# Nanobody design against an Enterobacterales glycosyltransferase

Target, a glycosyltransferase from Enterobacterales (possibly a single domain): MTNSDTSDLYNNQKNIVFVITKSEVGGAQTWVSQLKFILEEKHNIFLITSETGWLTDFFEPEKVKIVPGLVSMLKPGAIFKISSALKEFNADLVISNSATAGLYSRLAKIFYRHKHIYVSHGWSCIYNGGRFEKIFCLIERFLSLLTNKVLCVSINDQYNATHVIGINADKTVVIRNSINPMEKKTSSIRNLKFCL

Starting nanobody: EVQLVESGGGLVQPGGSLRLSCAASGSTFSILIMAWYRQAPGKGRELVAGINLFGGTKYADSVKGRFTISRDNAKNTLYLQMNSLRPEDTAVYYCAFVIQRGSYGSVHLYWGQGTLVTVSS

Structure prediction before any mutation:
């Protein structure tokens, strides 16, 4: 063992669980895949999603848990299945990447306490809420109380988080570069350190 | 429109080698992730290897140590060096690129038409 470098690496290893509703290719799924490639050099990386697909191909099968209830806000049993999977993975950090995934995985803290990062890839309560926008935004505001950090993909996304939804600004961080494919590996790691 | 063209497939004896290539045509896009998939007769399509923009790689357990994925970003070309080939590697091999059009456009998955690799004595 060299001085402290090797010891620090092993002492800082975490079990990080991504939760995302769908495994088909898309912006959020691509962000998860790229971050997984970077983080797995030091950490154990797991995935919870609704079905197998493009994204699950990049994970070892034993590190994937399928929770079909993630596709619907009307499947609260998903909370129990997610908490059970988090316990099985001995999760230290959960990173949620869609509104329904974020809902169930943050509520899963009731049964399995964990550090939680919510990544907004665009606030669905604002863009897809329709006449129920205020109700969905209030739900997201409440869920922010269960959230250690909210990662926003743009300054506008952060403005919506703080001024439209009402999330505490101290919890928000802008990560523009970590979603853009032109970003460097070091930038992605630096953004995540905010939350570890 | 983006088109992917595979090449380098063929018939090879067990223990032999092949090099697959996949080139993307077109302009004004960023290729985020490049991957090789394969599909054997009667089986589902499976990931063989993937490589991201930063050179990070993922290999299926069945090909680790035998196959090497690489990319040439200047030529928008993906490679798969396949060594120590086995009969169970026989499949149609597909390249797949995750492409973002423009600086901030949406992300899409594009597939090649496939190239056949047959490993038989």
């Amino acid at each position: 063992m060299t001085n402290s470098d090797t010891s620090d690496l092993y002492n800082n290893q975490k079990n990080i669980v991504f939760v995302i509703t769908k495994s088909e290719v898309g912006g959020a799924q691509t962000w998860v895949s790229q971050l997984k490639f970077i983080l797995e050099e030091k950490h154990n990386i797991f995935l919870i999603t609704s079905e197998t697909g493009w994204l699950t191909d990049f994970f070892e099968p034993e590190k994937v848990k399928i929770v079909p209830g993630l596709v619907s806000m009307l499947k609260p049993g998903a909370i129990f299945k997610i908490s059970s999977a988090l316990k099985e993975f001995n999760a230290d950090l959960v990173i949620s990447n869609s509104a329904t995934a974020g809902l169930y995985s943050r509520l899963a803290k009731i049964f399995y306490r964990h550090k939680h990062i919510y990544v907004s890839h665009g606030w669905s309560c604002i863009y897809n809420g329709g006449r129920f926008e205020k109700i969905f935004c209030l739900i997201e505001r409440f869920l922010s109380l269960l959230t250690n950090k909210v990662l926003c993909v743009s300054i506008n996304d952060q403005y919506n988080a703080t001024h439209v939804i009402g999330i505490n600004a101290d919890k928000t961080v802008v990560i523009r570069n970590s979603i853009n494919p032109m970003e460097k590996k070091t930038s992605s790691i630096r953004n995540l350190k905010f939350c570890l | 429109e983006v088109q992917l063209v595979e090449s380098g497939g063929g018939l090879v004896q067990p223990g032999g080698s092949l090099r697959l290539s996949c080139a993307a045509s077109g302009s004004t896009f960023s290729i985020l992730i490049m991957a090789w998939y394969r599909q054997a007769p009667g089986k589902g399509r499976e990931l063989v290897a993937g490589i991201n923009l930063f050179g990070g790689t993922k290999y299926a357990d069945s090909v680790k140590g035998r196959f090497t994925i690489s990319r040439d970003n200047a030529k928008n070309t993906l490679y798969l060096q396949m060594n120590s080939l086995r009969p169970e590697d026989t499949a149609v091999y597909y390249c797949a690129f995750v492409i973002q059009r423009g600086s901030y456009g949406s992300v899409h998955l594009y597939w090649g038409q496939g190239t056949l690799v047959t490993v038989s004595s």

The target site comprised helical residues G27, T30, S33, Q34, K36, F37, I38, W54, D57, F58 and P181, with loop residues V25, G26, E60 and I179. Numbering runs sequentially along each chain, without an antibody scheme. All structures and binding effects here were predicted by computer, and none was measured experimentally.

The nanobody's CDR1 began against target T30, W54 and F58, its CDR2 around F37, I38 and P181, and its CDR3 against V25, G26 and W54. Binder framework residues Y37 and L47 met target D57. Each step made a mutation in the template, meaning the best design up to that point, and was compared with it.

## CDR2, from target E60 to P181

Step 1 was K58→R, at a binder lysine that lay against target F37 and F58 and formed a salt bridge with E60. The variant ranked far lower and could not be placed reliably on the target. Since the charge was preserved, arginine's broader tip may have been the problem.

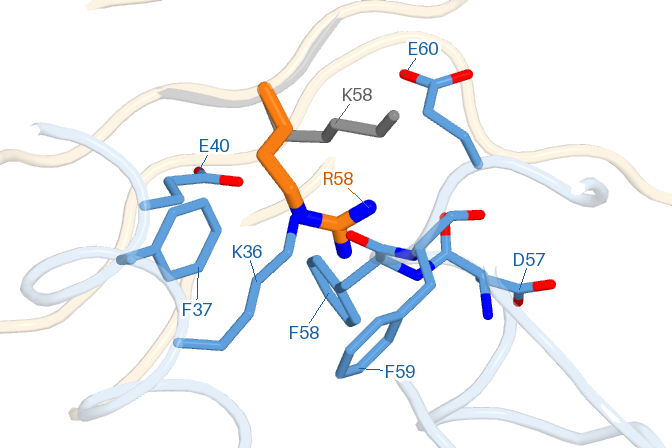
K58→R overlaid on the template's pose near target F37, F58 and E60, with the old side chain gray, the new one orange and target residues blue. Dashes in these pictures mark polar contacts in a single prediction; the description keeps to bonds found in a majority of the models.

In step 2, L53→S replaced a leucine that touched target P181. This design ranked higher and became the template. Serine still touched P181, so the contacts did not explain the gain, though a small polar residue may sit more easily in this loop.

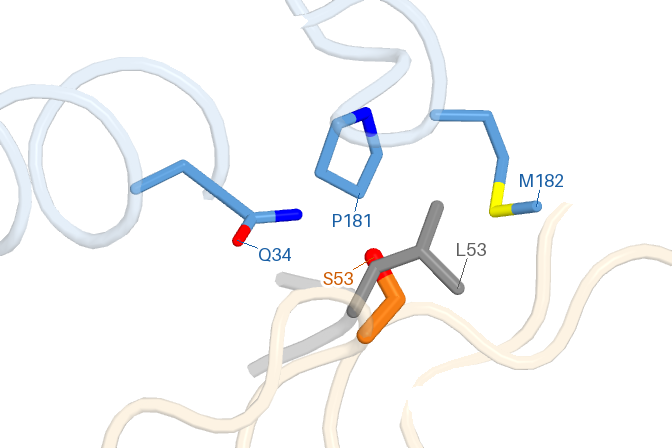
L53→S beside target Q34, P181 and M182.

## CDR3 and the target's V25–G27 stretch

Binder V98 rested against target V25 and W54, and step 3 removed its side chain with V98→G. The result ranked far lower, with no dependable binding position. Glycine probably left a gap between these hydrophobic groups and loosened the base of CDR3.

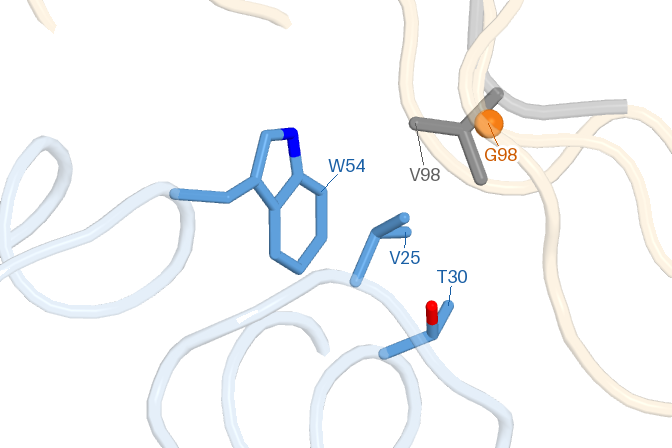
V98→G with target V25, T30 and W54.

Step 4, V107→H, changed the valine lying over target G26 and G27. It ranked far below the template, and its placement was uncertain. Glycines let a partner come close to the backbone, and a larger, polar ring may have spoiled that approach.

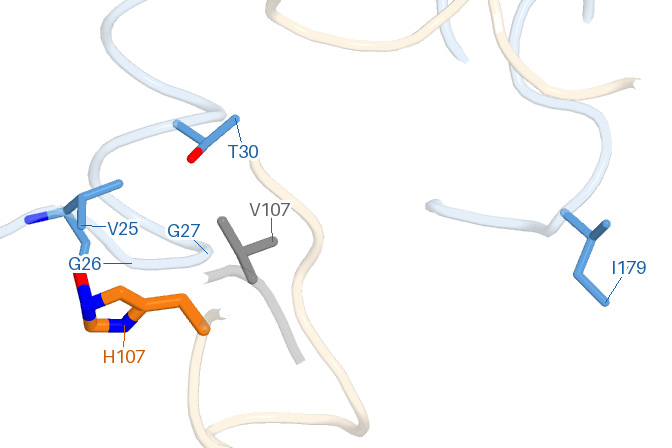
V107→H near target G26, G27 and T30.

Step 5 returned to the valine against target V25 and W54, adding a carbon with V98→I. The design ranked much lower, although isoleucine touched the same residues. The contacts offered no explanation, but together with the glycine result this suggested a space closely fitted to valine.

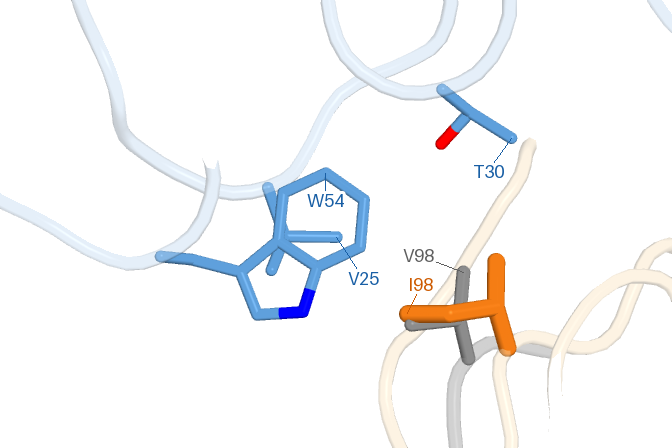
V98→I with target V25, T30 and W54.

V107→Y, in step 6, put tyrosine in place of the valine over target G26 and G27. It ranked far lower. The ring kept G27 and reached T30 and I179 but left G26, perhaps because it was too large to sit where valine had.

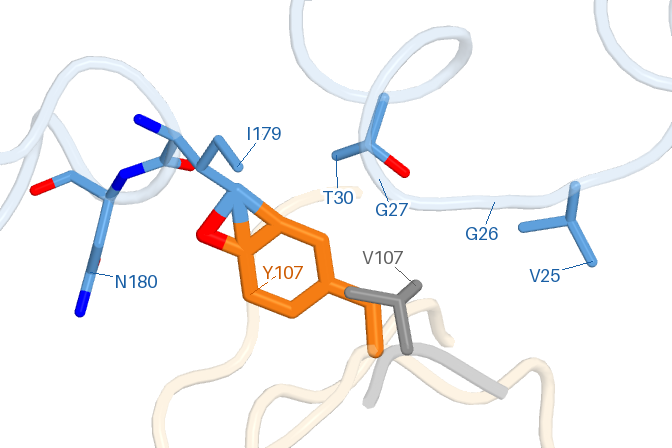
V107→Y among target G26, G27, T30 and I179.

In the template, binder L109 touched target V25. Step 7 tried L109→R, which ranked far lower. Arginine retained V25 and extended to W54, but bringing a charge against these nonpolar groups probably cost more than the added contact returned.

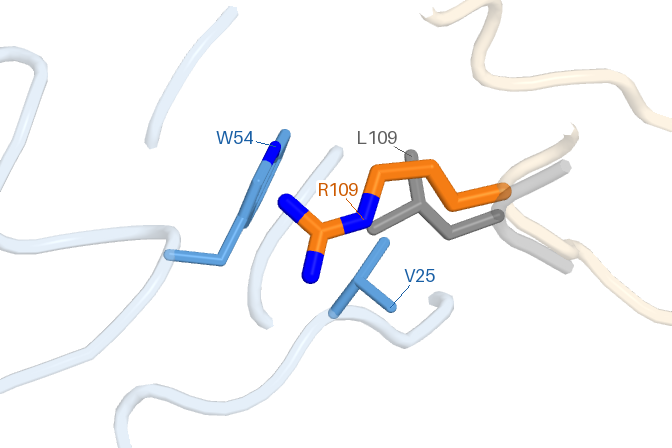
L109→R beside target V25 and W54.

Step 8 was V107→F, again at the contact with target G26 and G27. The ranking fell sharply. Phenylalanine kept both glycines and added T30, so neither polarity nor the loss of G26 could account for every result here. Bulk, common to all three rings, was the likelier cause.

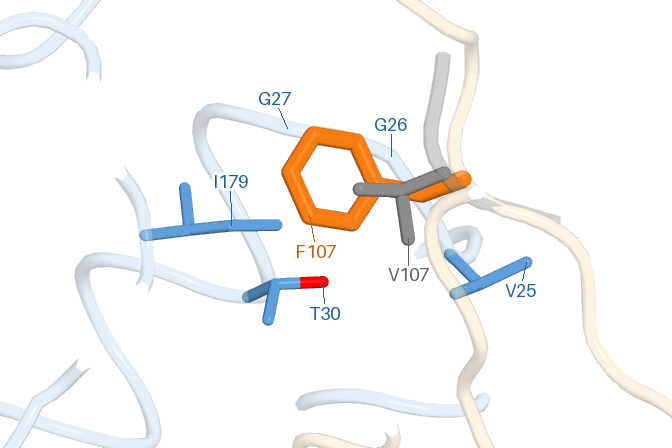
V107→F with target G26, G27 and T30.

## CDR2 and CDR3 around target F37, I179 and V25

Step 9 introduced N52→K at a CDR2 asparagine that touched target F37. The mutant ranked far lower, and no convincing complex emerged. A long, charged side chain may have been hard to accommodate against this helix face.

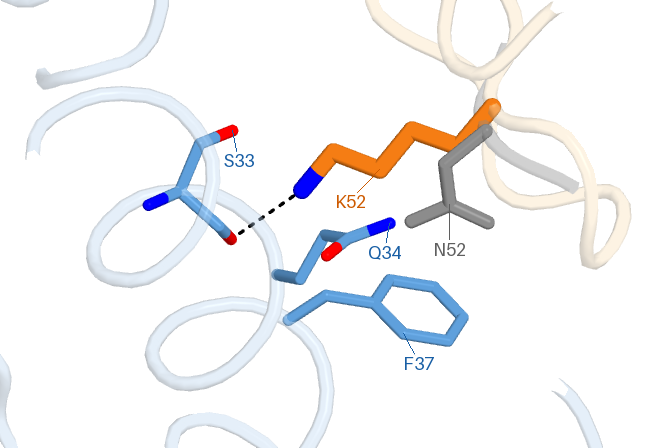
N52→K facing target S33, Q34 and F37.

Binder F54 sat against target Q34, I38 and P181 when step 10 made F54→R. This ranked far lower too and left the binding position unresolved. The patch was largely nonpolar, which plausibly disfavored a charge.

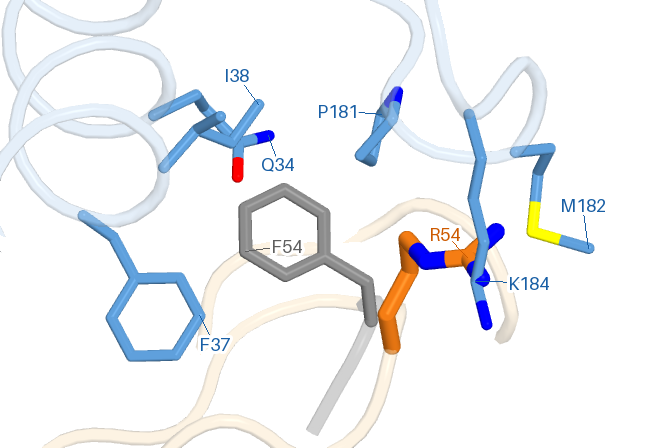
F54→R overlaid on the template's pose near target Q34, I38 and P181.

Step 11, Q100→H, altered a CDR3 glutamine in contact with target I179. It ranked far below the template and yielded no trustworthy arrangement. A rigid ring may have fitted less readily than flexible glutamine, but one variant left the reason open.

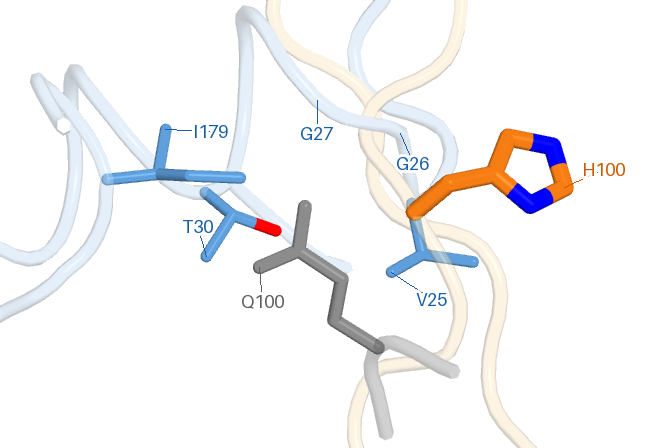
Q100→H overlaid on the template's pose near target G27, T30 and I179.

In step 12, L109→E placed an acid where leucine met target V25. The design ranked much lower, with glutamate still touching V25. Both charges had now fared badly here, suggesting that this contact needed a nonpolar side chain.

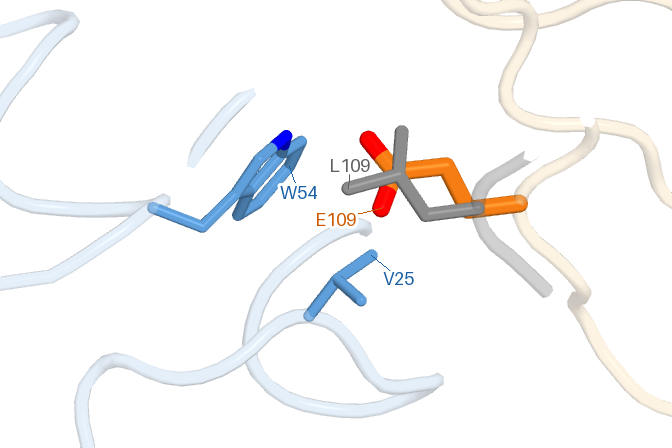
L109→E beside target V25 and W54.

Step 13 tried F54→L at the ring contacting target Q34, I38 and P181. It ranked about level with the template, which was retained. Leucine touched M182 instead, so another hydrophobic contact nearby could apparently substitute for those of the ring.

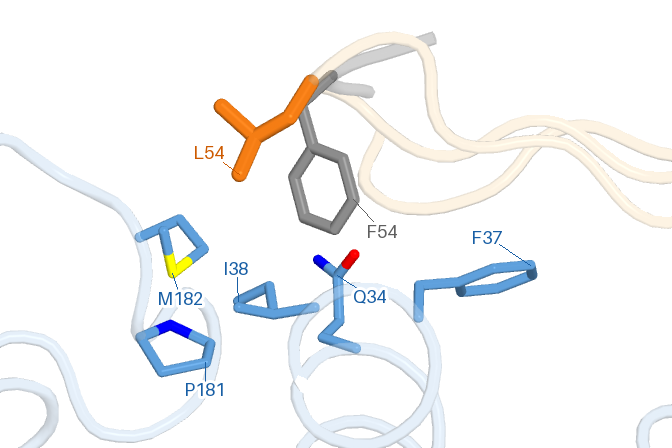
F54→L with target Q34, I38, P181 and M182.

## Binder position 52 and the target's S33–F37 helix face

Step 14 was N52→Y, at the asparagine touching target F37. It ranked higher and became the template, carrying S53 forward. Tyrosine hydrogen-bonded to target S33, including its backbone, and nestled against S33, Q34, F37 and F58. This pairing of a broad ring with a polar anchor probably helped. Elsewhere, binder Y37 gained a hydrogen bond to target W54, and binder D61 no longer sat near the like-charged E60, although binder K58 came close to the target's positive K36.

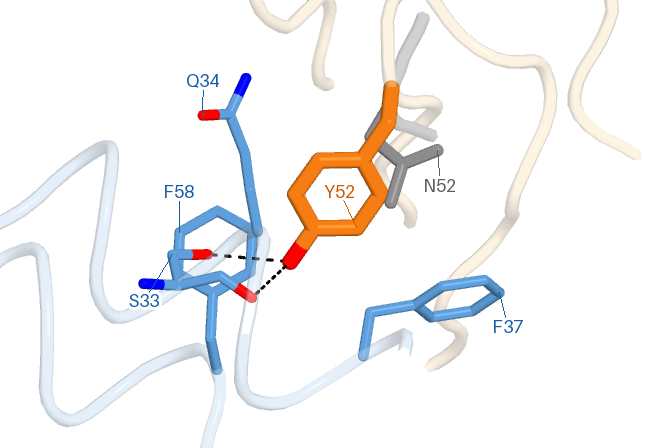
N52→Y among target S33, Q34, F37 and F58.

Y52→L, in step 15, replaced the tyrosine that bonded to target S33 and touched Q34, F37 and F58. It ranked far lower. Leucine kept only Q34 and F37, while binder F54 lost contact with F37 and binder K58 gained it. Hydrophobicity alone seemed insufficient, perhaps because leucine occupied space by the helix without offering a hydrogen bond.

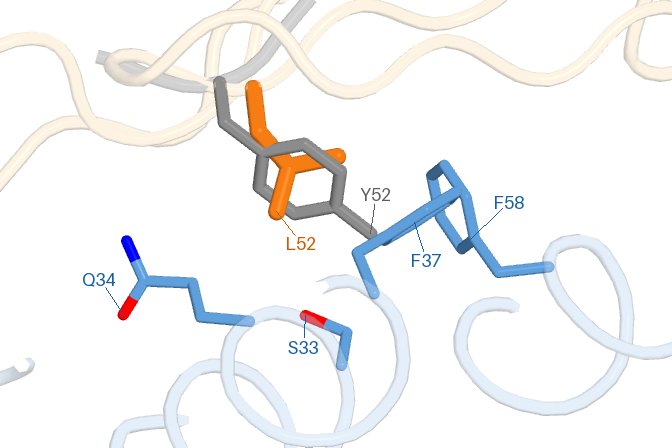
Y52→L among target S33, Q34, F37 and F58.

Step 16 exchanged the same tyrosine, with its S33 bonds and ring contacts, through Y52→S. The ranking was essentially unchanged, and the template kept Y52. Serine touched only F37, and the nanobody shifted. Binder I33 reached target Q34, binder Y37 moved its hydrogen bond from W54 to D57, and binder K58 left K36. A small residue apparently allowed an alternative fit, so the ring and the S33 bonds were not indispensable.

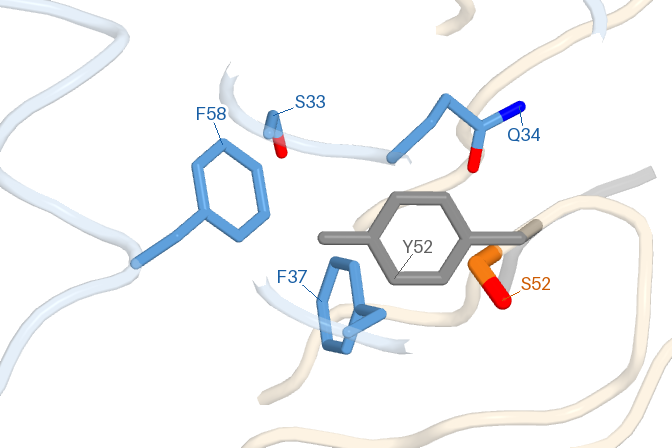
Y52→S among target S33, Q34, F37 and F58.

## The contacts near target P181 and V25

Binder F54 now lay against target Q34, F37, I179 and P181. Step 17, F54→E, ranked lower. Glutamate made no lasting contact with the target, binder Y37 lost its bond to W54, and binder Y52 lost target F58. With the arginine and leucine results, this implied that a hydrophobic residue here helped seat the wider interface.

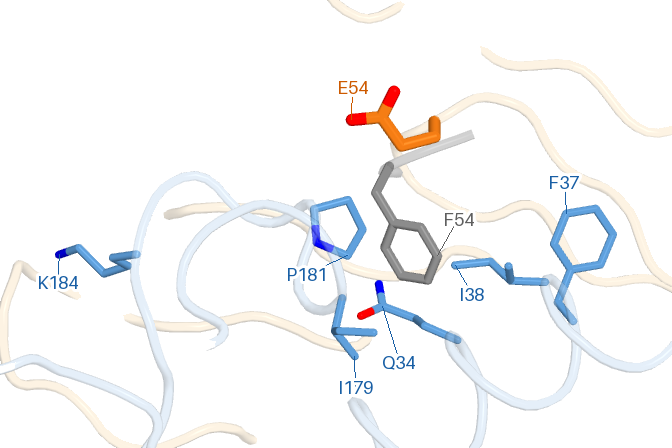
F54→E near target Q34, F37, I179 and P181.

Step 18 applied L109→F to the leucine against target V25. The variant ranked lower, though phenylalanine kept V25 and added W54. As with arginine, reaching W54 brought no net gain, and leucine's size or shape probably mattered alongside its nonpolar character.

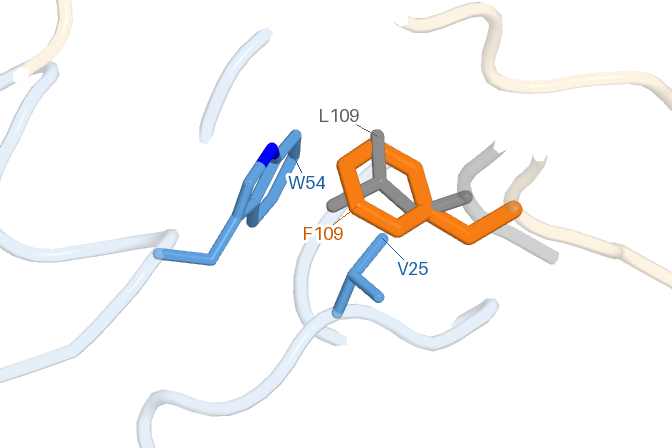
L109→F beside target V25 and W54.

## The resulting interface

The best design was the template from step 14, carrying L53→S and N52→Y. It ranked far higher than the starting nanobody, and its interface was predicted with confidence.

Final sequence: EVQLVESGGGLVQPGGSLRLSCAASGSTFSILIMAWYRQAPGKGRELVAGIYSFGGTKYADSVKGRFTISRDNAKNTLYLQMNSLRPEDTAVYYCAFVIQRGSYGSVHLYWGQGTLVTVSS

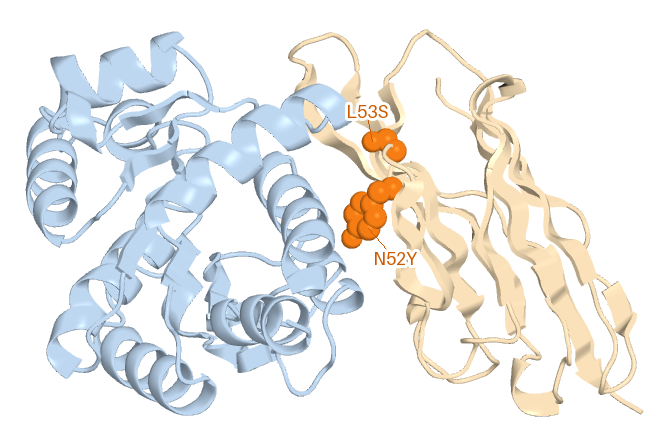
The whole final complex, with the target pale blue, the binder pale orange and side chains that differ from the start as orange spheres.

## What this target wants from a binder

Around target V25, G26, G27 and W54, the predictions favored compact aliphatic side chains: binder V98, V107 and L109. They disfavored shrinking or enlarging 98, rings at 107, and either charge or phenylalanine at 109. Touching more target residues did not make these substitutions better.

Against the S33–F37 helix face, they favored tyrosine at binder 52, with serine a comparable option in a shifted pose, and disfavored leucine and lysine. Toward target P181, they preferred serine to leucine at 53 and a hydrophobic residue at 54, where phenylalanine and leucine ranked alike and both charges ranked lower.

Lysine was preferred to arginine at binder 58, although its salt bridge was absent from the final model, and glutamine to histidine at 100. Binder L32, I33, Y37 and L47 completed the modelled interface against target T30, W54, D57 and F58, but were never varied, so their preferences remained untested.